# Mutating a nanobody against a DUF1905 domain-containing protein

Target sequence: MPTFTAEIHRFPGPGGWHYVPVPPETADHFAPGMTRVAARIGATHWATSLLPKGDGTRFLALKAAVRKSEGLHEGDVVTVELEPGHRGG

Starting nanobody sequence: QVQLVETGGGLVQAGGSLRLSCAASGSTSSLASVGWFRQAPGKEREFVATILLFLGSTYYADSVKGRFTISRDNGKNMVYLQMHSLKPEDTAIYYCAASPDGPGGDPSDYEYWGQGTQVTVSS

The predicted pose of the binder on its target:
């Protein structure tokens, strides 16, 4: 079960969201492109997608509910566990 | 609160083109992404395309890559889905969806939904 540690970044501007970069060695466990995954930080699980960033890497968005549950902010370092998407969609 | 209204659906022959529009109103400045989904009879709602409103990055389902283009106006209040080279299997109700938190390829990633617009592609 792939696990990685990353710093939380934020895209600039209004409506900019928080994300974590996914190391290539972790991302390579999953199908290329936009790919559904199940993610966990601490006690919080959520479904999301690995998203291509355009530079050959992928990232995960960190939803506000996840950040609130775990007390996460830009600049924090988190450990993320990934699994293949929960359903075929 | 955000309301989404789709327009532009209709009947078109295979190989034809159609442009769908999604108008957003209400507290739209908090939105991070807008996407399009579609649902054919007897099937689950499936991802079509999404756009990140701040970055302008776009993502597409494999089944529509090269044929469909998602875009937005400068104000983030209108999002479009330009469809070319339409096929009978593109027949579906097309839904606009929006998220304040970030995109995804699943309906559960989106908080706000329009009522849908029918696209019918005849052979």
């Amino acid at each position: 079960m792939p696990t990685f540690t990353a710093e939380i970044h934020r895209f600039p501007g209004p409506g900019g969201w928080h994300y974590v970069p996914v190391p290539p060695e972790t991302a390579d466990h999953f199908a290329p492109g936009m790919t559904r995954v199940a993610a966990r930080i601490g006690a919080t699980h959520w479904a999301t997608s690995l998203l291509p960033k355009g530079d050959g890497t992928r990232f995960l968005a960190l939803k506000a509910a996840v950040r609130k549950s775990e007390g996460l902010h830009e600049g924090d370092v988190v450990t993320v566990e990934l699994e293949p998407g929960h359903r075929g969609g | 609160q955000v309301q989404l209204v789709e327009t532009g659906g209709g009947l078109v022959q295979a190989g034809g083109s159609l442009r769908l529009s999604c108008a957003a109103s209400g507290s739209t400045s908090s939105l991070a992404s807008v996407g399009w989904f579609r649902q054919a009879p007897g099937k689950e709602r499936e991802f079509v395309a999404t756009i990140l409103l701040f970055l302008g990055s776009t993502y597409y389902a494999d089944s529509v890559k090269g044929r469909f283009t998602i875009s937005r106006d400068n104000g983030k209040n209108m999002v479009y889905l330009q469809m070319h080279s339409l096929k009978p299997e593109d027949t579906a109700i097309y839904y606009c969806a929006a998220s304040p938190d970030g995109p995804g390829g699943d309906p559960s990633d989106y908080e706000y939904w329009g009522q849908g617009t029918q696209v019918t592609v005849s052979s």

The target was a DUF1905 domain-containing protein from Actinomycetes, and its sequence may represent only one domain. The site included strand residues Phe11, Trp17, Thr35, Arg36, Thr48, Ser49, Leu51, Pro52, Phe59 and Ala61. Loops contributed Pro12 through Gly15, Met34 and Lys63, while Ala64 and Arg67 were helical. Both chains are numbered sequentially, without an antibody numbering scheme.

All structures and binding outcomes here were computed, and none was tested by experiment. Each candidate carried one mutation and was compared with the template, the best design up to that point. The first template was the starting nanobody, which could not be placed reliably on the target.

## The binder's three CDR loops

With G56D in CDR2, the modelled complex seemed just as tightly bound. The mutation put a carboxylate where there had been no side chain, but the binder's position stayed uncertain, so no contacts could be assigned. The template was retained.

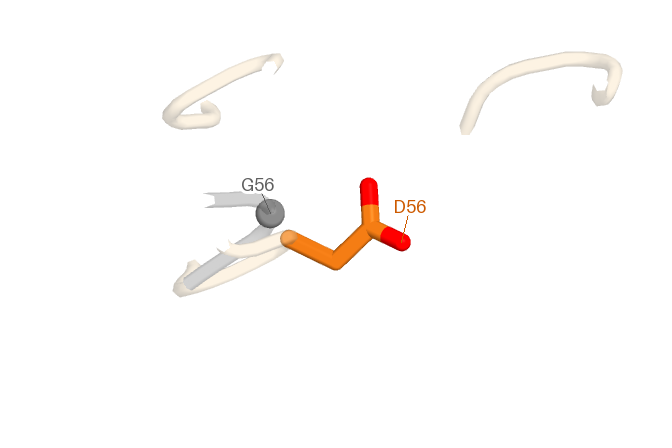
Close-up of G56D, with the old side chain in gray and the new one in orange; target residues, blue in these close-ups, are too distant to be drawn here. Only one of the repeated predictions is pictured each time, with dashes for its possible hydrogen bonds; the discussion ignores those that don't recur across predictions.

With L31Y introduced into CDR1, the predicted affinity held steady. The binder's Tyr31 only grazed the target's Gly15. The larger aromatic side chain apparently found little surface to cover, and the mutation was set aside.

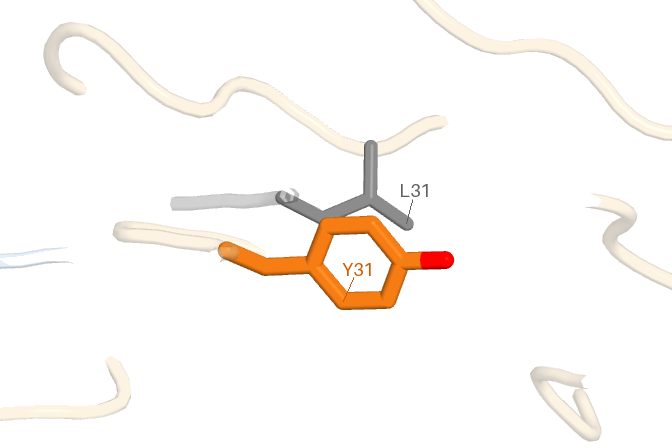
Close-up of L31Y, with no target residue near enough to be drawn.

Carrying S99D in CDR3, the binder was predicted to bind the target more readily. It now had a defined pose, in which its Asp99 formed a salt bridge with the target's Lys63. Serine can hydrogen-bond to a lysine but cannot balance its charge, so the new ion pair plausibly helped to locate the loop. This candidate became the template.

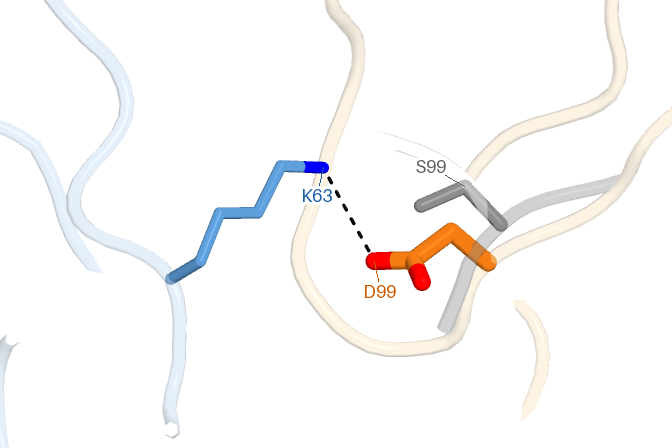
Close-up of S99D with the target's Lys63.

Upon G102V in CDR3, the modelled complex formed as readily as before, although its contacts shifted. The binder's Gly102 had made a backbone hydrogen bond to the target's Lys63, whereas valine merely brushed the target's Trp17, Thr48 and Lys63. The binder also lost the Asp99 salt bridge and the Asp109 backbone hydrogen bond to Lys63, along with the contact of Asp101 with the target's Ala64.

In exchange, the binder's Phe54 settled against the target's Trp17, and its Asp109 paired with the target's Arg36. Gains and losses seem to have cancelled, and Gly102 was kept.

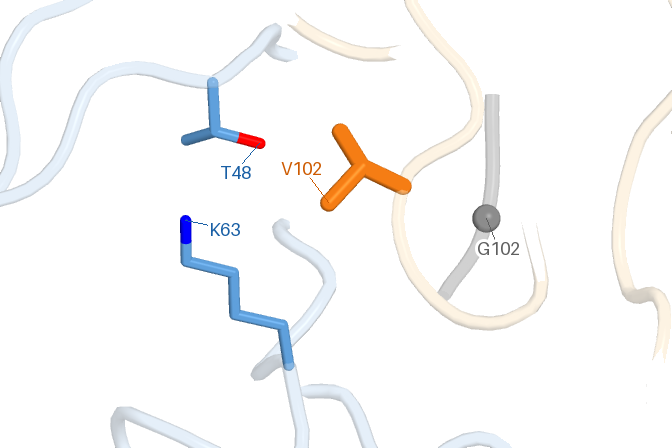
Close-up of G102V with the target's Thr48 and Lys63, the old binder superimposed on the new pose.

## Around the target's Phe11 and Trp17

The binder was altered by L55I in CDR2, and its predicted grip on the target stayed as it was. Both leucine and isoleucine lay against the target's Phe11. This hydrophobic contact appeared indifferent to where the side chain branched, and the template kept Leu55.

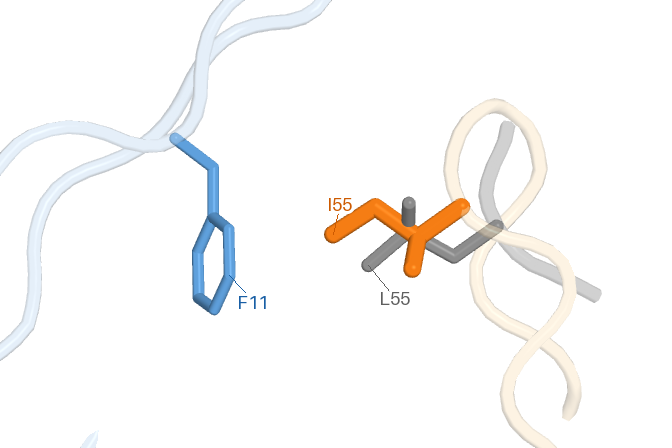
Close-up of L55I with the target's Phe11.

When the binder underwent P103W in CDR3, its complex was predicted to form less readily. The binder's Pro103 had rested against the target's Trp17 and Leu51, but with tryptophan there, no dependable pose emerged. Proline is compact and restricts the backbone, so the mutation may have both crowded the contact and relaxed the loop. It was not adopted.

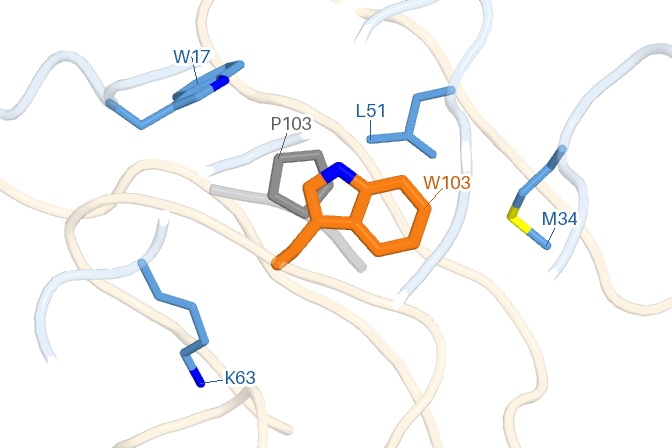
Close-up of P103W with the target's Trp17, Met34, Leu51 and Lys63.

With L52Y in CDR2, the modelled complex seemed far more loosely bound. The binder's Leu52 had also leaned on the target's Trp17, and again the replacement left the pose unresolved. A longer, rigid ring tipped with a hydroxyl probably did not fit where leucine did. Leu52 stayed, as the surface around Trp17 had welcomed neither aromatic substitution.

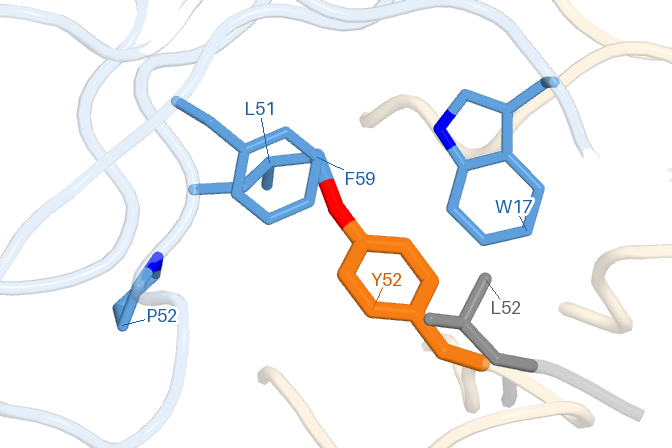
Close-up of L52Y with the target's Trp17, Leu51, Pro52 and Phe59.

## The Met34 surface and the Pro14 loop

With G105I introduced into CDR3, the predicted affinity rose. The binder's Gly105 had offered only a backbone hydrogen bond to the target's Ser49. Isoleucine preserved that bond and added side-chain contact with the target's Met34, Thr35 and Arg36. Elsewhere, the binder's Pro103 reached the target's Phe59, while its Asp109 lost close packing with the target's Lys63.

The likely benefit was that a branched hydrocarbon covered surface that glycine had left open, without sacrificing the backbone interaction. This candidate, carrying S99D/G105I, became the template.

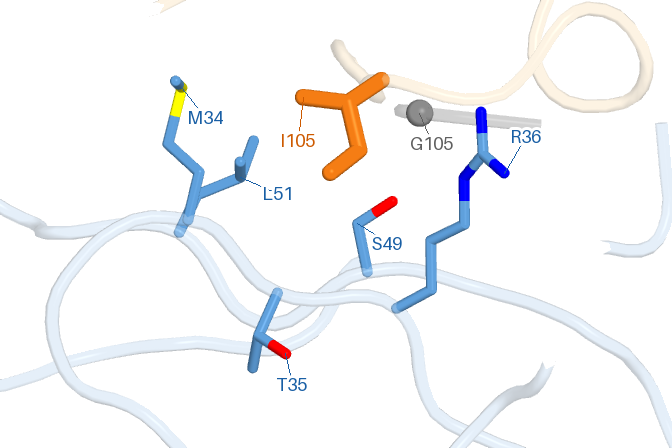
Close-up of G105I with the target's Met34, Thr35, Arg36, Ser49 and Leu51.

Given Y59L in CDR2, the binder was expected to bind the target as before. Leucine covered the same target residues as tyrosine, namely Met34, Leu51 and Pro52, but could not supply the hydrogen bond to the Pro52 backbone. The binder's Ile105 came to rest against the target's Ser49, losing its hydrogen bond there and its contacts with Thr35 and Arg36. The binder's Asp109 gained a salt bridge to Arg36.

The even outcome suggested that nonpolar coverage was the main requirement at binder position 59, though the other shifts complicated that reading. Tyr59 was retained.

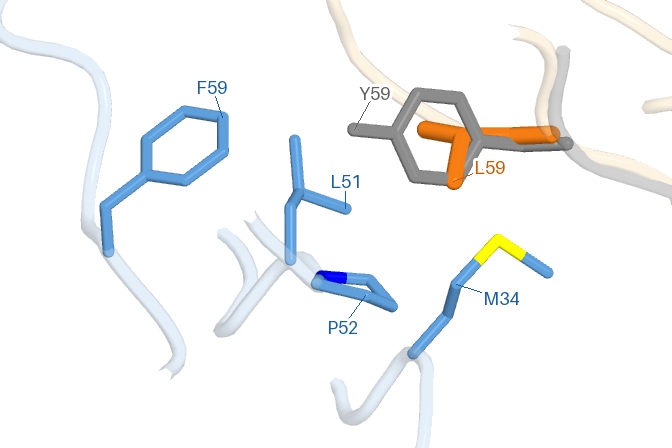
Close-up of Y59L with the target's Met34, Leu51, Pro52 and Phe59.

Upon S29M in CDR1, the complex was predicted to form as readily as the template's. The binder's Ser29 had only skimmed the target's Pro14 and Gly15. Methionine lay against Pro14, and its backbone hydrogen-bonded to that of Gly15. These added contacts brought no evident advantage, perhaps because they lay at the rim of the interface, and the template did not change.

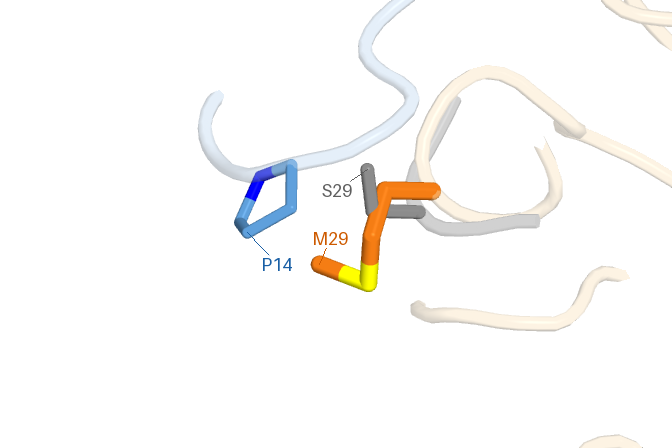
Close-up of S29M with the target's Pro14.

## The middle of CDR3

The binder was altered by G102D, and its predicted grip was greatly loosened. The new aspartate traded the glycine's backbone hydrogen bond for packing and a salt bridge with the target's Lys63, but the binder's Asp99 lost its own bridge to that lysine. The binder's Pro103 exchanged the target's Phe59 for Ala61. At the target's Arg36, the binder lost its Ile105 contact and gained an Asp109 salt bridge.

Valine at this position had also displaced the Asp99 bridge, in an earlier template, without a net penalty. The charge was therefore a likelier culprit than the mere presence of a side chain, since another carboxylate in this acidic loop could repel its neighbors. Gly102 remained.

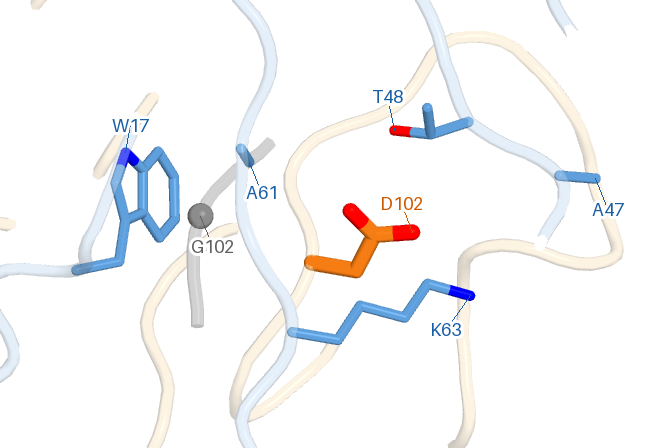
Close-up of G102D with the target's Trp17, Ala47, Thr48, Ala61 and Lys63.

When the binder underwent D101N, the modelled complex formed less readily. Like aspartate, asparagine sat against the target's Lys63 and Ala64 and hydrogen-bonded to the Ala64 backbone. Only the salt bridge to the target's Arg67 disappeared. Because the two side chains are nearly the same shape, the comparison pointed to a need for negative charge here, and the mutation was dropped.

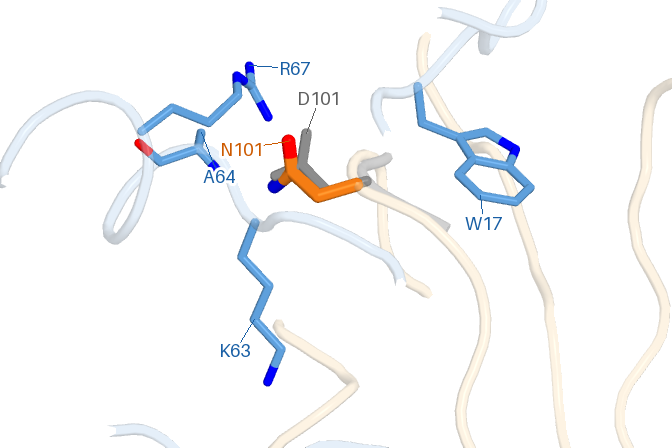
Close-up of D101N with the target's Trp17, Lys63, Ala64 and Arg67.

With G104Y, the predicted complex seemed much more loosely bound. The binder's Gly104 had made only slight contact with the target's Ser49 and Leu51. Tyrosine reached the target's Ala61, but the binder lost both the Asp99 salt bridge and the Gly102 hydrogen bond to Lys63, as well as the Pro103 contact with the target's Phe59. The side chain seems to have pushed its neighbors out of place, and the template was kept.

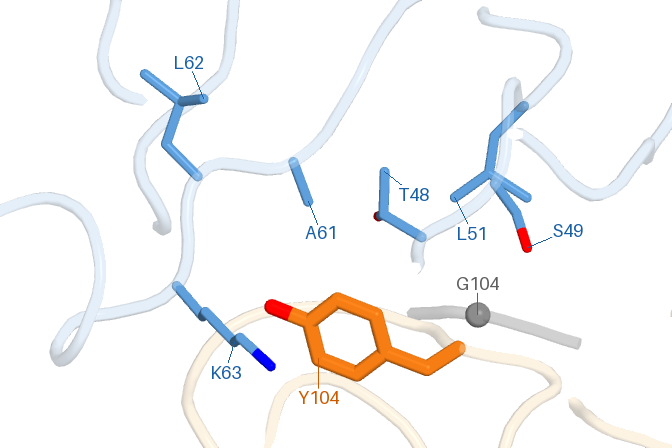
Close-up of G104Y with the target's Thr48, Ser49, Leu51, Ala61, Leu62 and Lys63.

With D101E introduced, the computed affinity rose. Glutamate kept the aspartate's contacts with the target's Lys63 and Ala64, the hydrogen bond to the Ala64 backbone, and the Arg67 salt bridge. Farther along the loop, the binder's Ser108 gained a hydrogen bond and its Asp109 a salt bridge, both to the target's Arg36. The binder's Gly102 lost its bond to Lys63, and its Ile105 no longer lay against Arg36.

The extra methylene may have let the loop adjust while the charge, missing in the asparagine candidate, stayed engaged. The template became S99D/D101E/G105I.

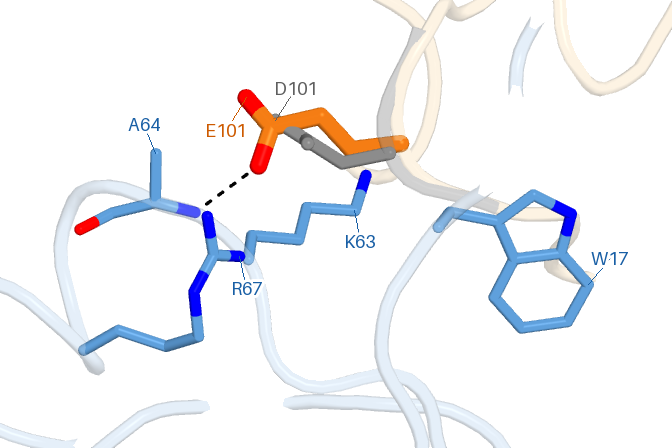
Close-up of D101E with the target's Trp17, Lys63, Ala64 and Arg67.

Carrying G104Q, the binder was predicted to bind the target far less readily. Glutamine gave up the glycine's light contact with the target's Ser49 and Leu51 and only grazed Lys63. The binder's Asp109 replaced Asp99 as that lysine's salt-bridge partner, and its Ile105 lost both the target's Thr35 and the hydrogen bond to Ser49.

A flexible polar side chain had thus fared as poorly as an aromatic one. Gly104, which was kept, probably mattered for its small size or for backbone angles that other residues adopt with difficulty.

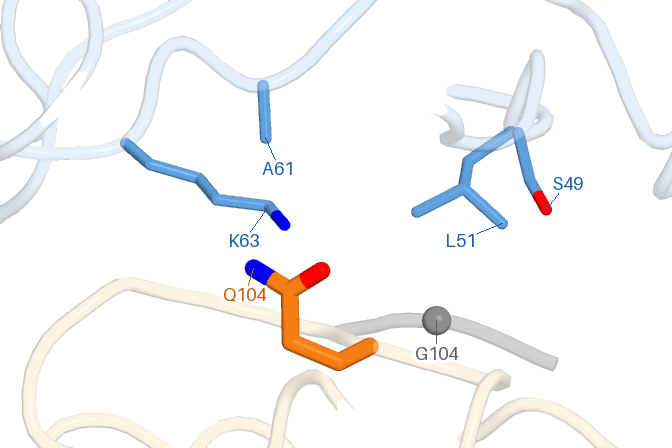
Close-up of G104Q with the target's Ser49, Leu51, Ala61 and Lys63.

## Within CDR2

Upon L53I, the modelled complex formed more readily. Neither leucine nor isoleucine at this binder position made a lasting contact with the target, so the contacts did not explain the gain. Branching nearer the backbone might have steadied the loop carrying the binder's Leu52, Phe54 and Leu55, but that was conjecture. The mutation was carried forward.

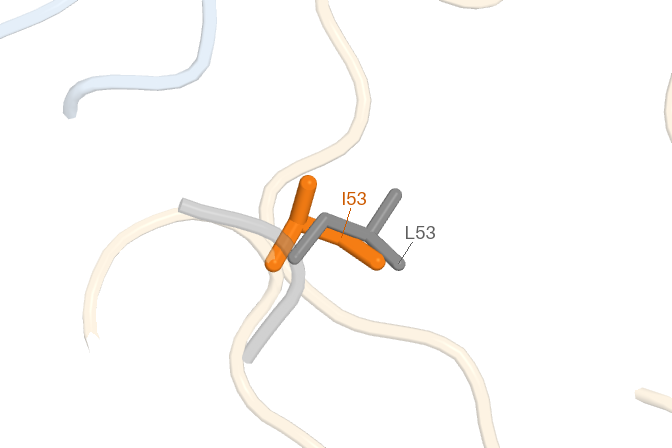
Close-up of L53I, with no target residue near enough to be drawn.

## The assembled interface

The best design carried L53I/S99D/D101E/G105I. It was predicted to bind far better than the starting nanobody, and its interface was modelled with confidence.

Final nanobody sequence: QVQLVETGGGLVQAGGSLRLSCAASGSTSSLASVGWFRQAPGKEREFVATILIFLGSTYYADSVKGRFTISRDNGKNMVYLQMHSLKPEDTAIYYCAADPEGPGIDPSDYEYWGQGTQVTVSS

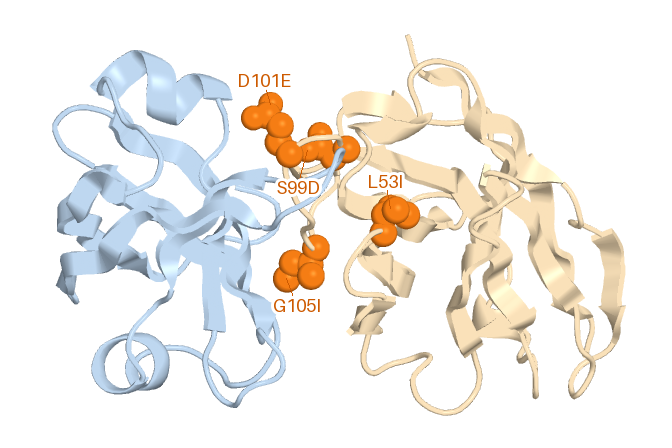
The whole final complex, with the target in pale blue, the binder in pale orange and the side chains that differ from the start as orange spheres.

The predictions favored an acidic CDR3 spanning the target's basic residues. The binder's Asp99 paired with Lys63, and its Asp106 and Asp109 with Arg36, supported by a hydrogen bond from Ser108. Binder position 101, beside the target's Lys63 and Ala64, did best with glutamate and worst with neutral asparagine, although its Arg67 salt bridge did not persist in the final model.

They also favored closely fitting nonpolar side chains. The binder's Ala32, Leu52 and Pro103 met the target's Trp17, with Pro103 extending to Leu51 and Phe59. Its Ile105, Tyr59 and framework Phe47 shared the target's Met34, while its Phe54 covered Pro12 through Pro14 and its Leu55 met Phe11. Isoleucine was preferred at binder position 53, isoleucine was tolerated at 55, and leucine was tolerated at 59.

The changes to avoid, by these predictions, were large aromatics at binder positions 52 and 103, loss of charge at 101, an extra carboxylate at 102, and replacement of Gly104, where both tyrosine and glutamine were very costly.